Binder mutations against a DUF721 domain-containing protein

This site on a DUF721 domain-containing protein from Thermodesulfobacteriota is mostly helical and rich in carboxylates, with arginines and a few nonpolar side chains among them. A binder has to make up for the water it displaces from these charged groups. All structures and binding effects described here are computed predictions, not measurements.

Target sequence: MKTFRSAKDLRLFLKRFFRERLPGLPADFRLEVEVYSYRPPRAALRLPVHSEGNPARAHQVDRLVAELEREGLELEVFYLDDEAEALS

Starting binder, a 91-residue helical miniprotein: MDVAELIRELGPSEDLRRLADFVEENRSEANEKLYEKARRKLERARELGPGTLAALVQVRKASAYLRKAFGDNRRAQEHLRRAFRDYVRAN

Predicted starting complex, target first:
């Protein structure tokens, strides 16, 4: 089980973890992390792209999330198309 | 088709079966609008072709809608997390 000392520690870890493992992102790509808790580690990841626009990237994100969930993190992922559908 | 039936079609894993059973047993606790949105995403995944990356995106959206539909229900959150993790691993 992976542990964190603060919300900032968890946020920085998640930003680094995904940046290092999702190559080919647009230069203006910004992963937003909203930490709900660091003990236990729970957070939302907001990606400023459409999941339907790049299913392969969405799949890789899902695999990375699954890897972190095996380490004890609880993660939610939100894309731009998720936000649009929530308003409809 | 109902959400539980659509979940069972996603694969044979025990976690998927348990999620389908949970959804069926606790259907009345779910937000109706969000539940229906999840159902539509699962139907869309079937139309796109099971196992395709496009279908997987729709399954993820369905999982997200179901997480919201059951709100703060920690058992629902755990069932959904396990089942989706298994689905991602299998595809």
């Amino acid at each position: 089980m992976k542990t964190f000392r603060s919300a900032k520690d968890l946020r920085l870890f998640l930003k680094r973890f995904f940046r290092e493992r999702l190559p080919g992102l647009p230069a203006d790509f910004r992963l937003e992390v909203e930490v709900y808790s660091y003990r236990p580690p729970r957070a939302a990841l907001r990606l400023p792209v459409h999941s339907e626009g790049n299913p392969a990237r969405a799949h890789q994100v899902d695999r990375l999330v699954a890897e972190l969930e095996r380490e004890g993190l609880e993660l939610e992922v939100f894309y731009l198309d998720d936000e649009a559908e929530a308003l409809s | 088709m109902d959400v539980a039936e659509l979940i069972r079609e996603l694969g044979p894993s025990e976690d998927l079966r348990r999620l389908a059973d949970f959804v069926e047993e606790n259907r009345s606790e779910a937000n109706e609008k969000l539940y229906e949105k999840a159902r539509r995403k699962l139907e869309r995944a079937r139309e796109l072709g099971p196992g395709t990356l496009a279908a997987l995106v729709q399954v993820r959206k369905a999982s997200a809608y179901l997480r919201k539909a059951f709100g703060d229900n920690r058992r629902a959150q755990e069932h959904l997390r396990r089942a989706f993790r298994d689905y991602v691993r299998a595809n």

Each variant is made from the incumbent, the best design so far, and compared with it. Mutations are always in the binder.

Leu53Lys replaces a helix 4 leucine that rests on target Pro55, Ala56 and His59. The variant is predicted to be a far weaker binder than the starting design. It cannot be placed reliably on the target, plausibly because this patch suits a nonpolar side chain better than a charge.

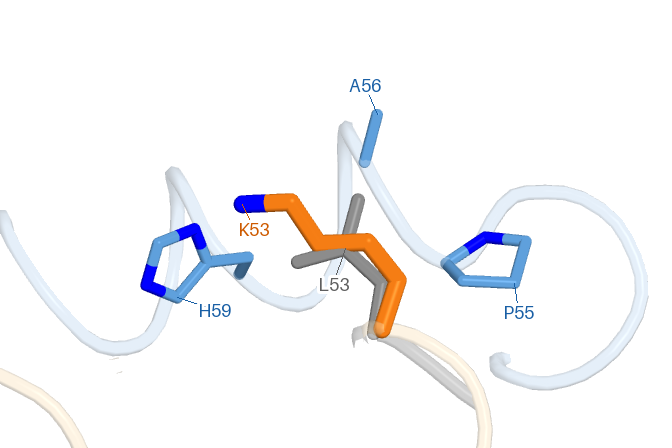
Leu53Lys laid onto the incumbent's pose near target Pro55, Ala56 and His59, with the old side chain gray, the new one orange and target residues blue. Here and below, any dashes link polar atoms that lie close in one sampled model; a bond that most other predictions lack is treated as absent in the text.

Arg89Glu reverses a helix 5 charge that sits close to target Arg70. Versus the incumbent, it is predicted to bind far better, and it is carried forward. Glu89 forms a salt bridge with that arginine. Turning repulsion into attraction likely explains the gain, even though binder Arg85 now lies near the same positive charge.

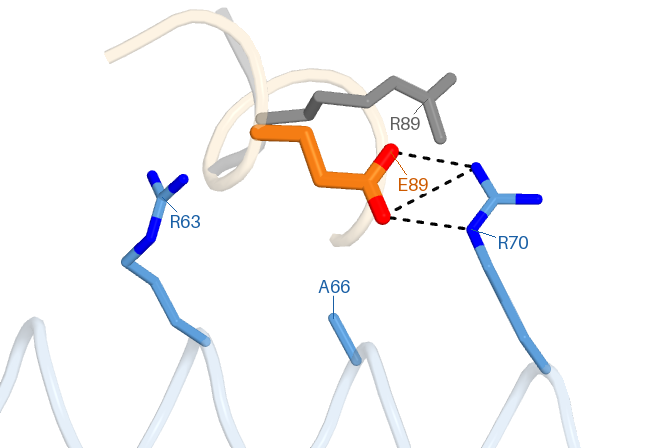
Arg89Glu with target Arg63, Ala66 and Arg70.

Val88Gly removes a helix 5 side chain lying against target Asp62 and Arg63, at a position whose backbone hydrogen-bonds to the latter. The variant is expected to bind far less strongly. No dependable pose emerges; glycine presumably gives up the packing and may also loosen the helix.

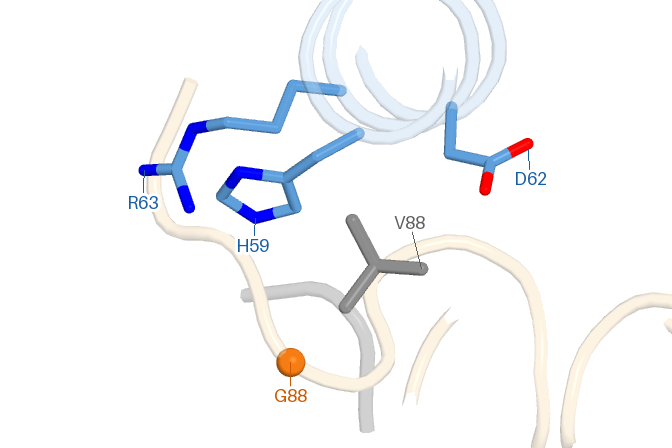
Val88Gly laid onto the incumbent's pose near target His59, Asp62 and Arg63.

Lys41Glu changes a helix 3 lysine that pairs with target Glu85. As modelled, the variant engages the target less strongly than the incumbent does. Glu41 finds no lasting partner, and binder Lys61 also loses its bridge to that glutamate. An acid seems poorly suited to this acidic neighborhood.

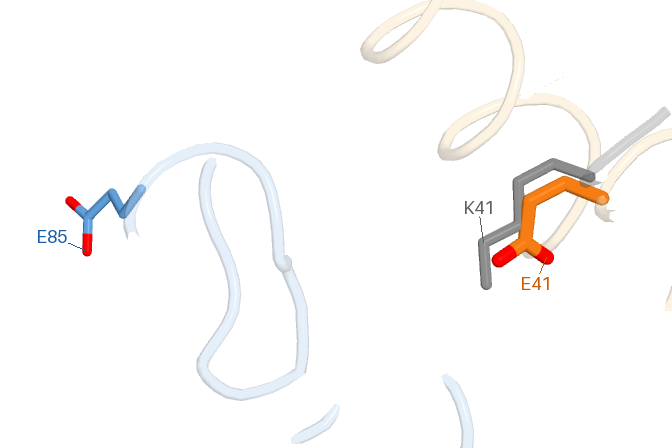
Lys41Glu with target Glu85.

Leu56Val, Gln77Tyr and Phe84Ala come together. The helix 4 leucine touches target His59, while on helix 5 the glutamine grazes target Glu74 and the phenylalanine covers target Asp62. The variant is a far weaker binder in the prediction. Val56 keeps its partner and Tyr77 settles against the glutamate, but Ala84 loses contact. The missing phenyl ring is a plausible cause, though its share is not isolated here.

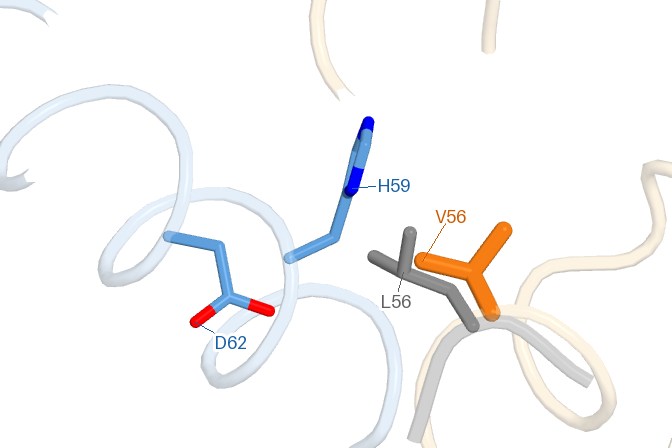
Leu56Val with target His59 and Asp62.

Leu56His alone replaces the leucine beside target His59. It is predicted to bind better and becomes the incumbent. The histidine keeps that contact while also packing against and hydrogen-bonding to target Asp62. Its compact polar ring likely helps by satisfying a carboxylate that leucine cannot.

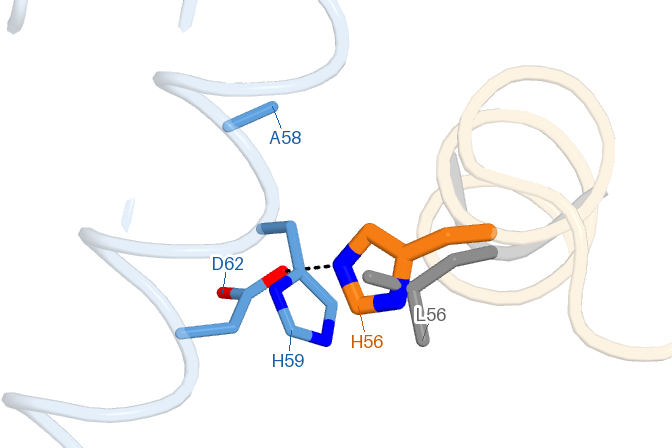
Leu56His with target Ala58, His59 and Asp62.

Lys33Met, Lys61Arg and Glu89Phe alter three polar contacts. Lys33 on helix 3 bonds to the backbone of target Ser88, Lys61 on helix 4 bridges target Glu52, Asp81 and Glu85, and binder Glu89 pairs with target Arg70. The variant is expected to bind less strongly. Met33 loses the hydrogen bond, Arg61 keeps the glutamate bridges, and Phe89 lies against target Ala66, Glu67 and Arg70. The lost polar pairings may outweigh the added packing, but no single mutation can be blamed.

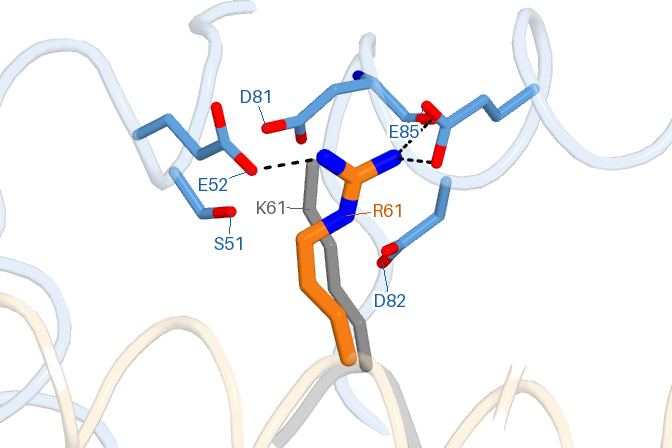
Lys61Arg with target Glu52, Asp81 and Glu85.

Ser63Lys lengthens a helix 4 residue that has no regular target contact. The variant is computed to engage the target about as strongly as the incumbent, and is not kept. Lys63 reaches target Glu76, but this salt bridge may only repay the cost of desolvating and ordering a flexible side chain.

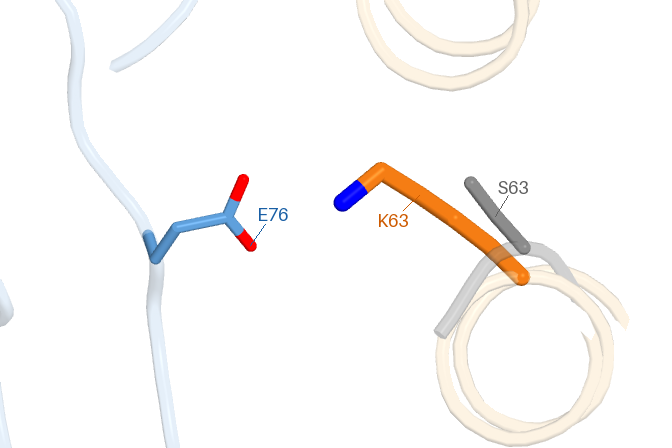
Ser63Lys with target Glu76.

Arg60Tyr, Glu89Asp and Asn91Gly are combined. Arg60 on helix 4 hydrogen-bonds to target Ser51, lies against target Asp62 and Tyr79, and bridges target Asp82. Binder Glu89 pairs with target Arg70, and the terminal Asn91 brushes target His59. The variant is predicted to be a far weaker binder. With no reliable pose, loss of the arginine's network is only a suspected cause.

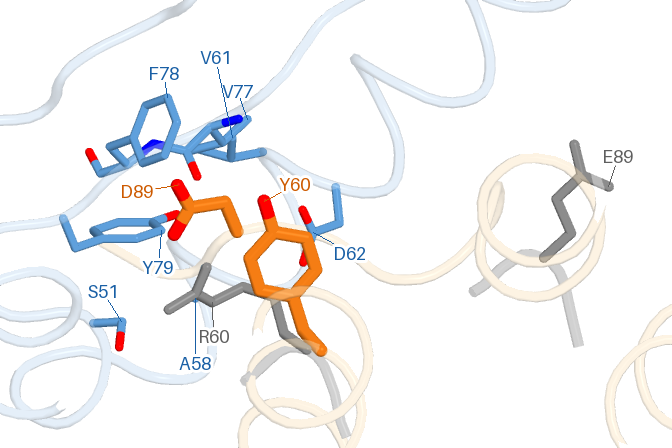
Arg60Tyr and Glu89Asp laid onto the incumbent's pose, with target residues including Ser51, Asp62 and Tyr79.

His56Arg replaces the ring that contacts target His59 and Asp62. Versus the incumbent, modelled binding is far worse. Arg56 packs against and hydrogen-bonds to the target histidine but loses the aspartate despite their opposite charges, suggesting that fit matters more than charge here.

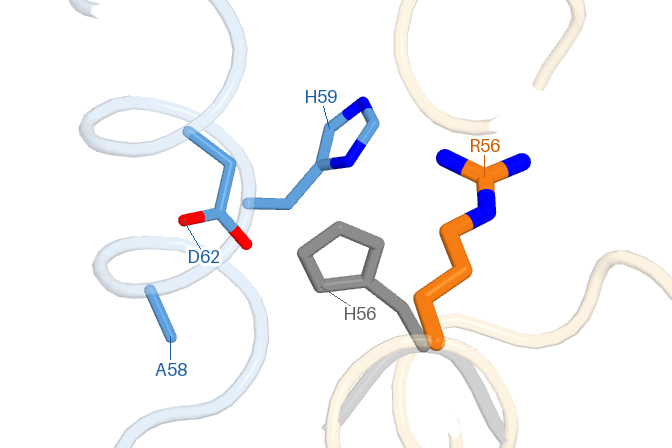
His56Arg with target Ala58, His59 and Asp62.

Phe84Ile exchanges the ring over target Asp62 for a branched aliphatic group. The variant is expected to bind far less strongly. Ile84 makes no persistent contact, and binder Arg85 and Val88 lose their polar links to target Glu69 and Arg63, respectively. Hydrophobicity alone seems insufficient without the ring's reach, which also fits the earlier alanine variant.

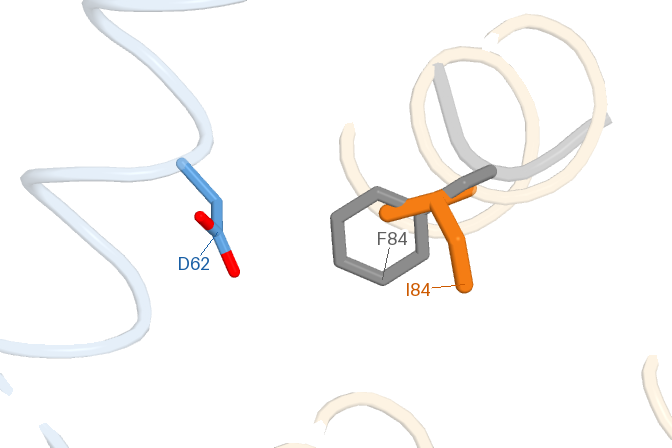
Phe84Ile with target Asp62.

Leu53Phe, Ala54Asp and Arg60Lys all fall on helix 4. They change the leucine on the target's Pro55 patch, an alanine skimming that proline, and the arginine linking target Ser51 and Asp82. The variant is modelled to engage the target far less strongly. No trustworthy pose results, so added bulk, a new acid and the missing guanidinium all remain possible causes.

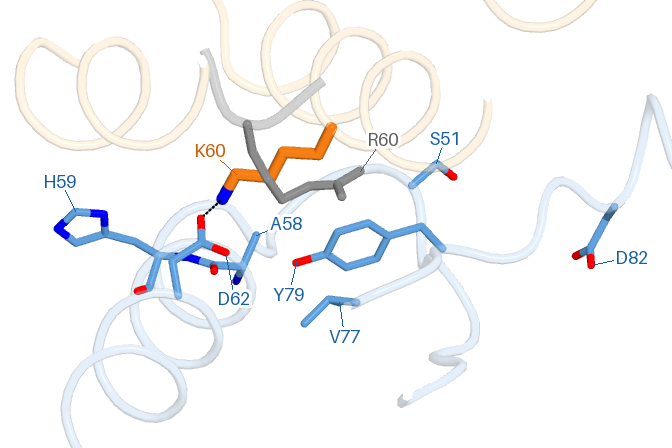
Arg60Lys with target Ser51, Asp62, Tyr79 and Asp82.

Leu53Glu, His56Gly and Asn91Gln change residues around target His59, which the first two lean on and the third just reaches. The variant is predicted to be a far weaker binder. The pose shifts: Glu53 only grazes target Pro55 and Ala56, and Gly56 loses contact, although Gln91 rests on the histidine. Lost packing along helix 4 is a likely explanation.

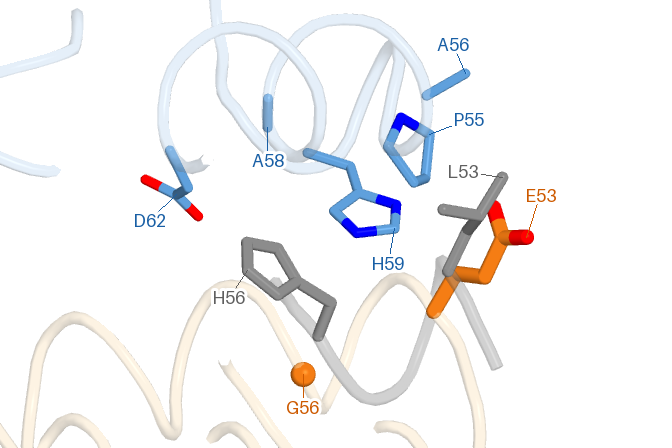
Leu53Glu and His56Gly with target Pro55, Ala56, His59 and Asp62.

Asp21Arg and Asn26His on helix 2 accompany His79Arg on helix 5, all at positions without sustained target contact. The variant is predicted to bind about equally well, and the incumbent stays. The new side chains also find no partners, so extra positive charge away from the interface appears to do little.

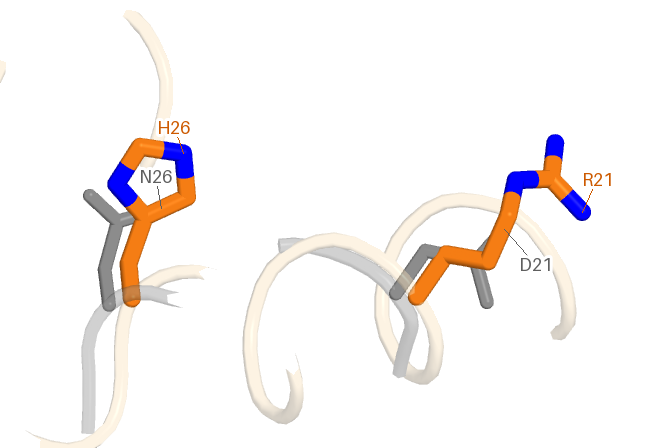
Asp21Arg and Asn26His, with no target residue near enough to draw.

Arg60Glu reverses the charge that pairs with target Asp82 and lies beside target Asp62. The variant is expected to bind far less strongly. It yields no credible pose, probably because a carboxylate both breaks the arginine's network and repels those acids.

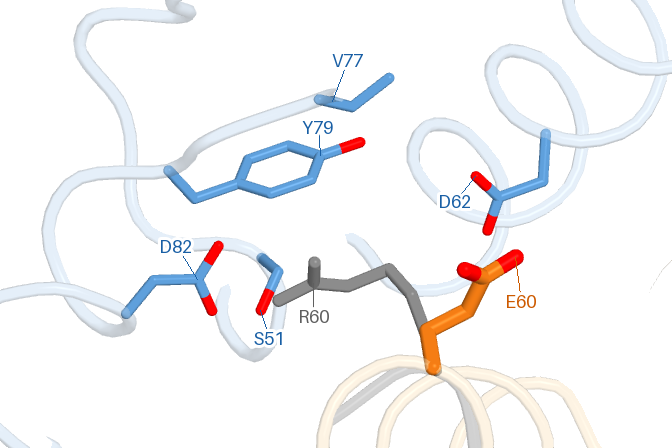
Arg60Glu laid onto the incumbent's pose near target Ser51, Asp62, Tyr79 and Asp82.

Ala54Leu, Tyr65Leu and Asn91His change residues with only glancing contacts: the alanine with target Pro55, the helix 4 tyrosine with target Glu85 and Ala86, and the asparagine with target His59. The variant is computed to engage the target more strongly, and all three mutations are carried forward. Leu65 now packs against target Glu85, and binder Leu34 and Lys68 meet target Ala86, while Leu54 and His91 remain peripheral. Closer packing at this edge may outweigh contacts lost around target Ser51, Glu52 and Pro55, but the credit belongs to the set.

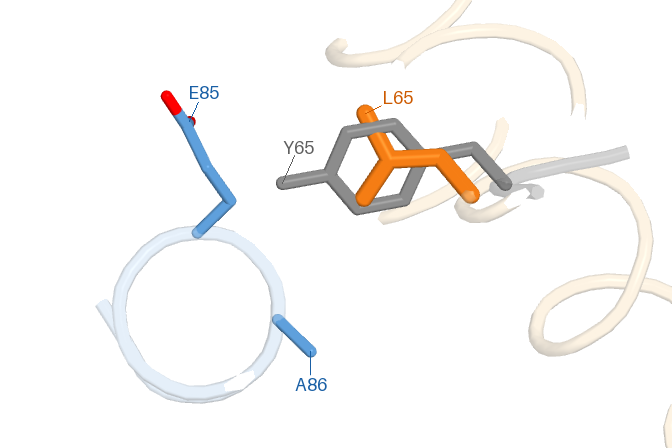
Tyr65Leu with target Glu85 and Ala86.

Arg60Tyr, now alone, replaces the arginine contacting target Ser51, Asp62, Tyr79 and Asp82. The variant is predicted to be a far weaker binder than the new incumbent. Its placement is uncertain, and a neutral ring apparently cannot stand in for the charged, hydrogen-bonding guanidinium.

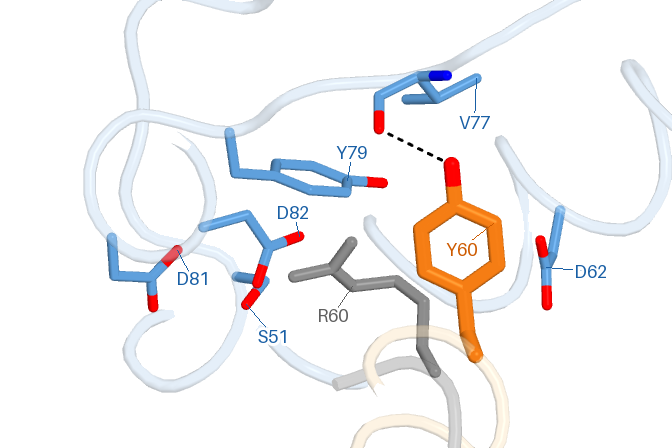
Arg60Tyr with target Ser51, Asp62, Tyr79 and Asp82.

Arg40Glu and Ala55Gly, at noncontacting positions on helices 3 and 4, come with Lys68Arg, whose lysine touches target Ala86. Modelled binding is about equal, and the incumbent stays. Arg68 keeps that contact and adds a bridge to target Glu83, which may be worth little or be offset by the other mutations.

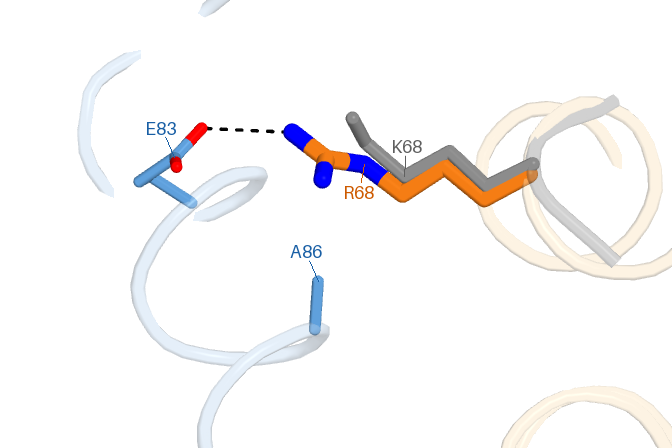
Lys68Arg with target Glu83 and Ala86.

The best design overall carries Ala54Leu, Leu56His, Tyr65Leu, Arg89Glu and Asn91His. It is predicted to bind far better than the start, and its interface is modelled with confidence.

Final sequence: MDVAELIRELGPSEDLRRLADFVEENRSEANEKLYEKARRKLERARELGPGTLLAHVQVRKASALLRKAFGDNRRAQEHLRRAFRDYVEAH

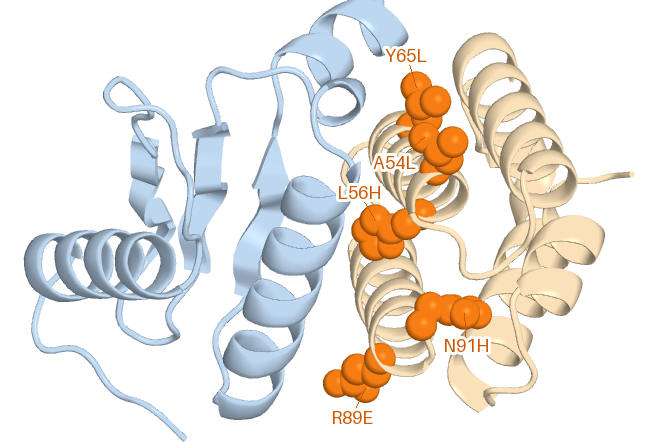
The whole final complex, with the target pale blue, the binder pale orange and side chains that differ from the start as orange spheres.

The predictions favor an interface carried by binder helices 4 and 5. Around target His59 and Asp62, they prefer specific shapes: a nonpolar leucine at binder position 53, a hydrogen-bonding histidine at 56, a phenylalanine ring at 84 and valine at 88. They also favor locally matched charges, with binder Arg60 facing target Asp82, binder Lys41 and Lys61 facing the acids around target Glu85, and binder Glu89 facing target Arg70. Leucines at 54 and 65 with histidine at 91 are supported only as a group.

The predictions argue against a charge at binder position 53, arginine at 56 or 89, acids at 41 or 60, tyrosine at 60, and smaller side chains at 84 or 88. Additional salt bridges at the rim and charges far from the site bring no evident predicted gain.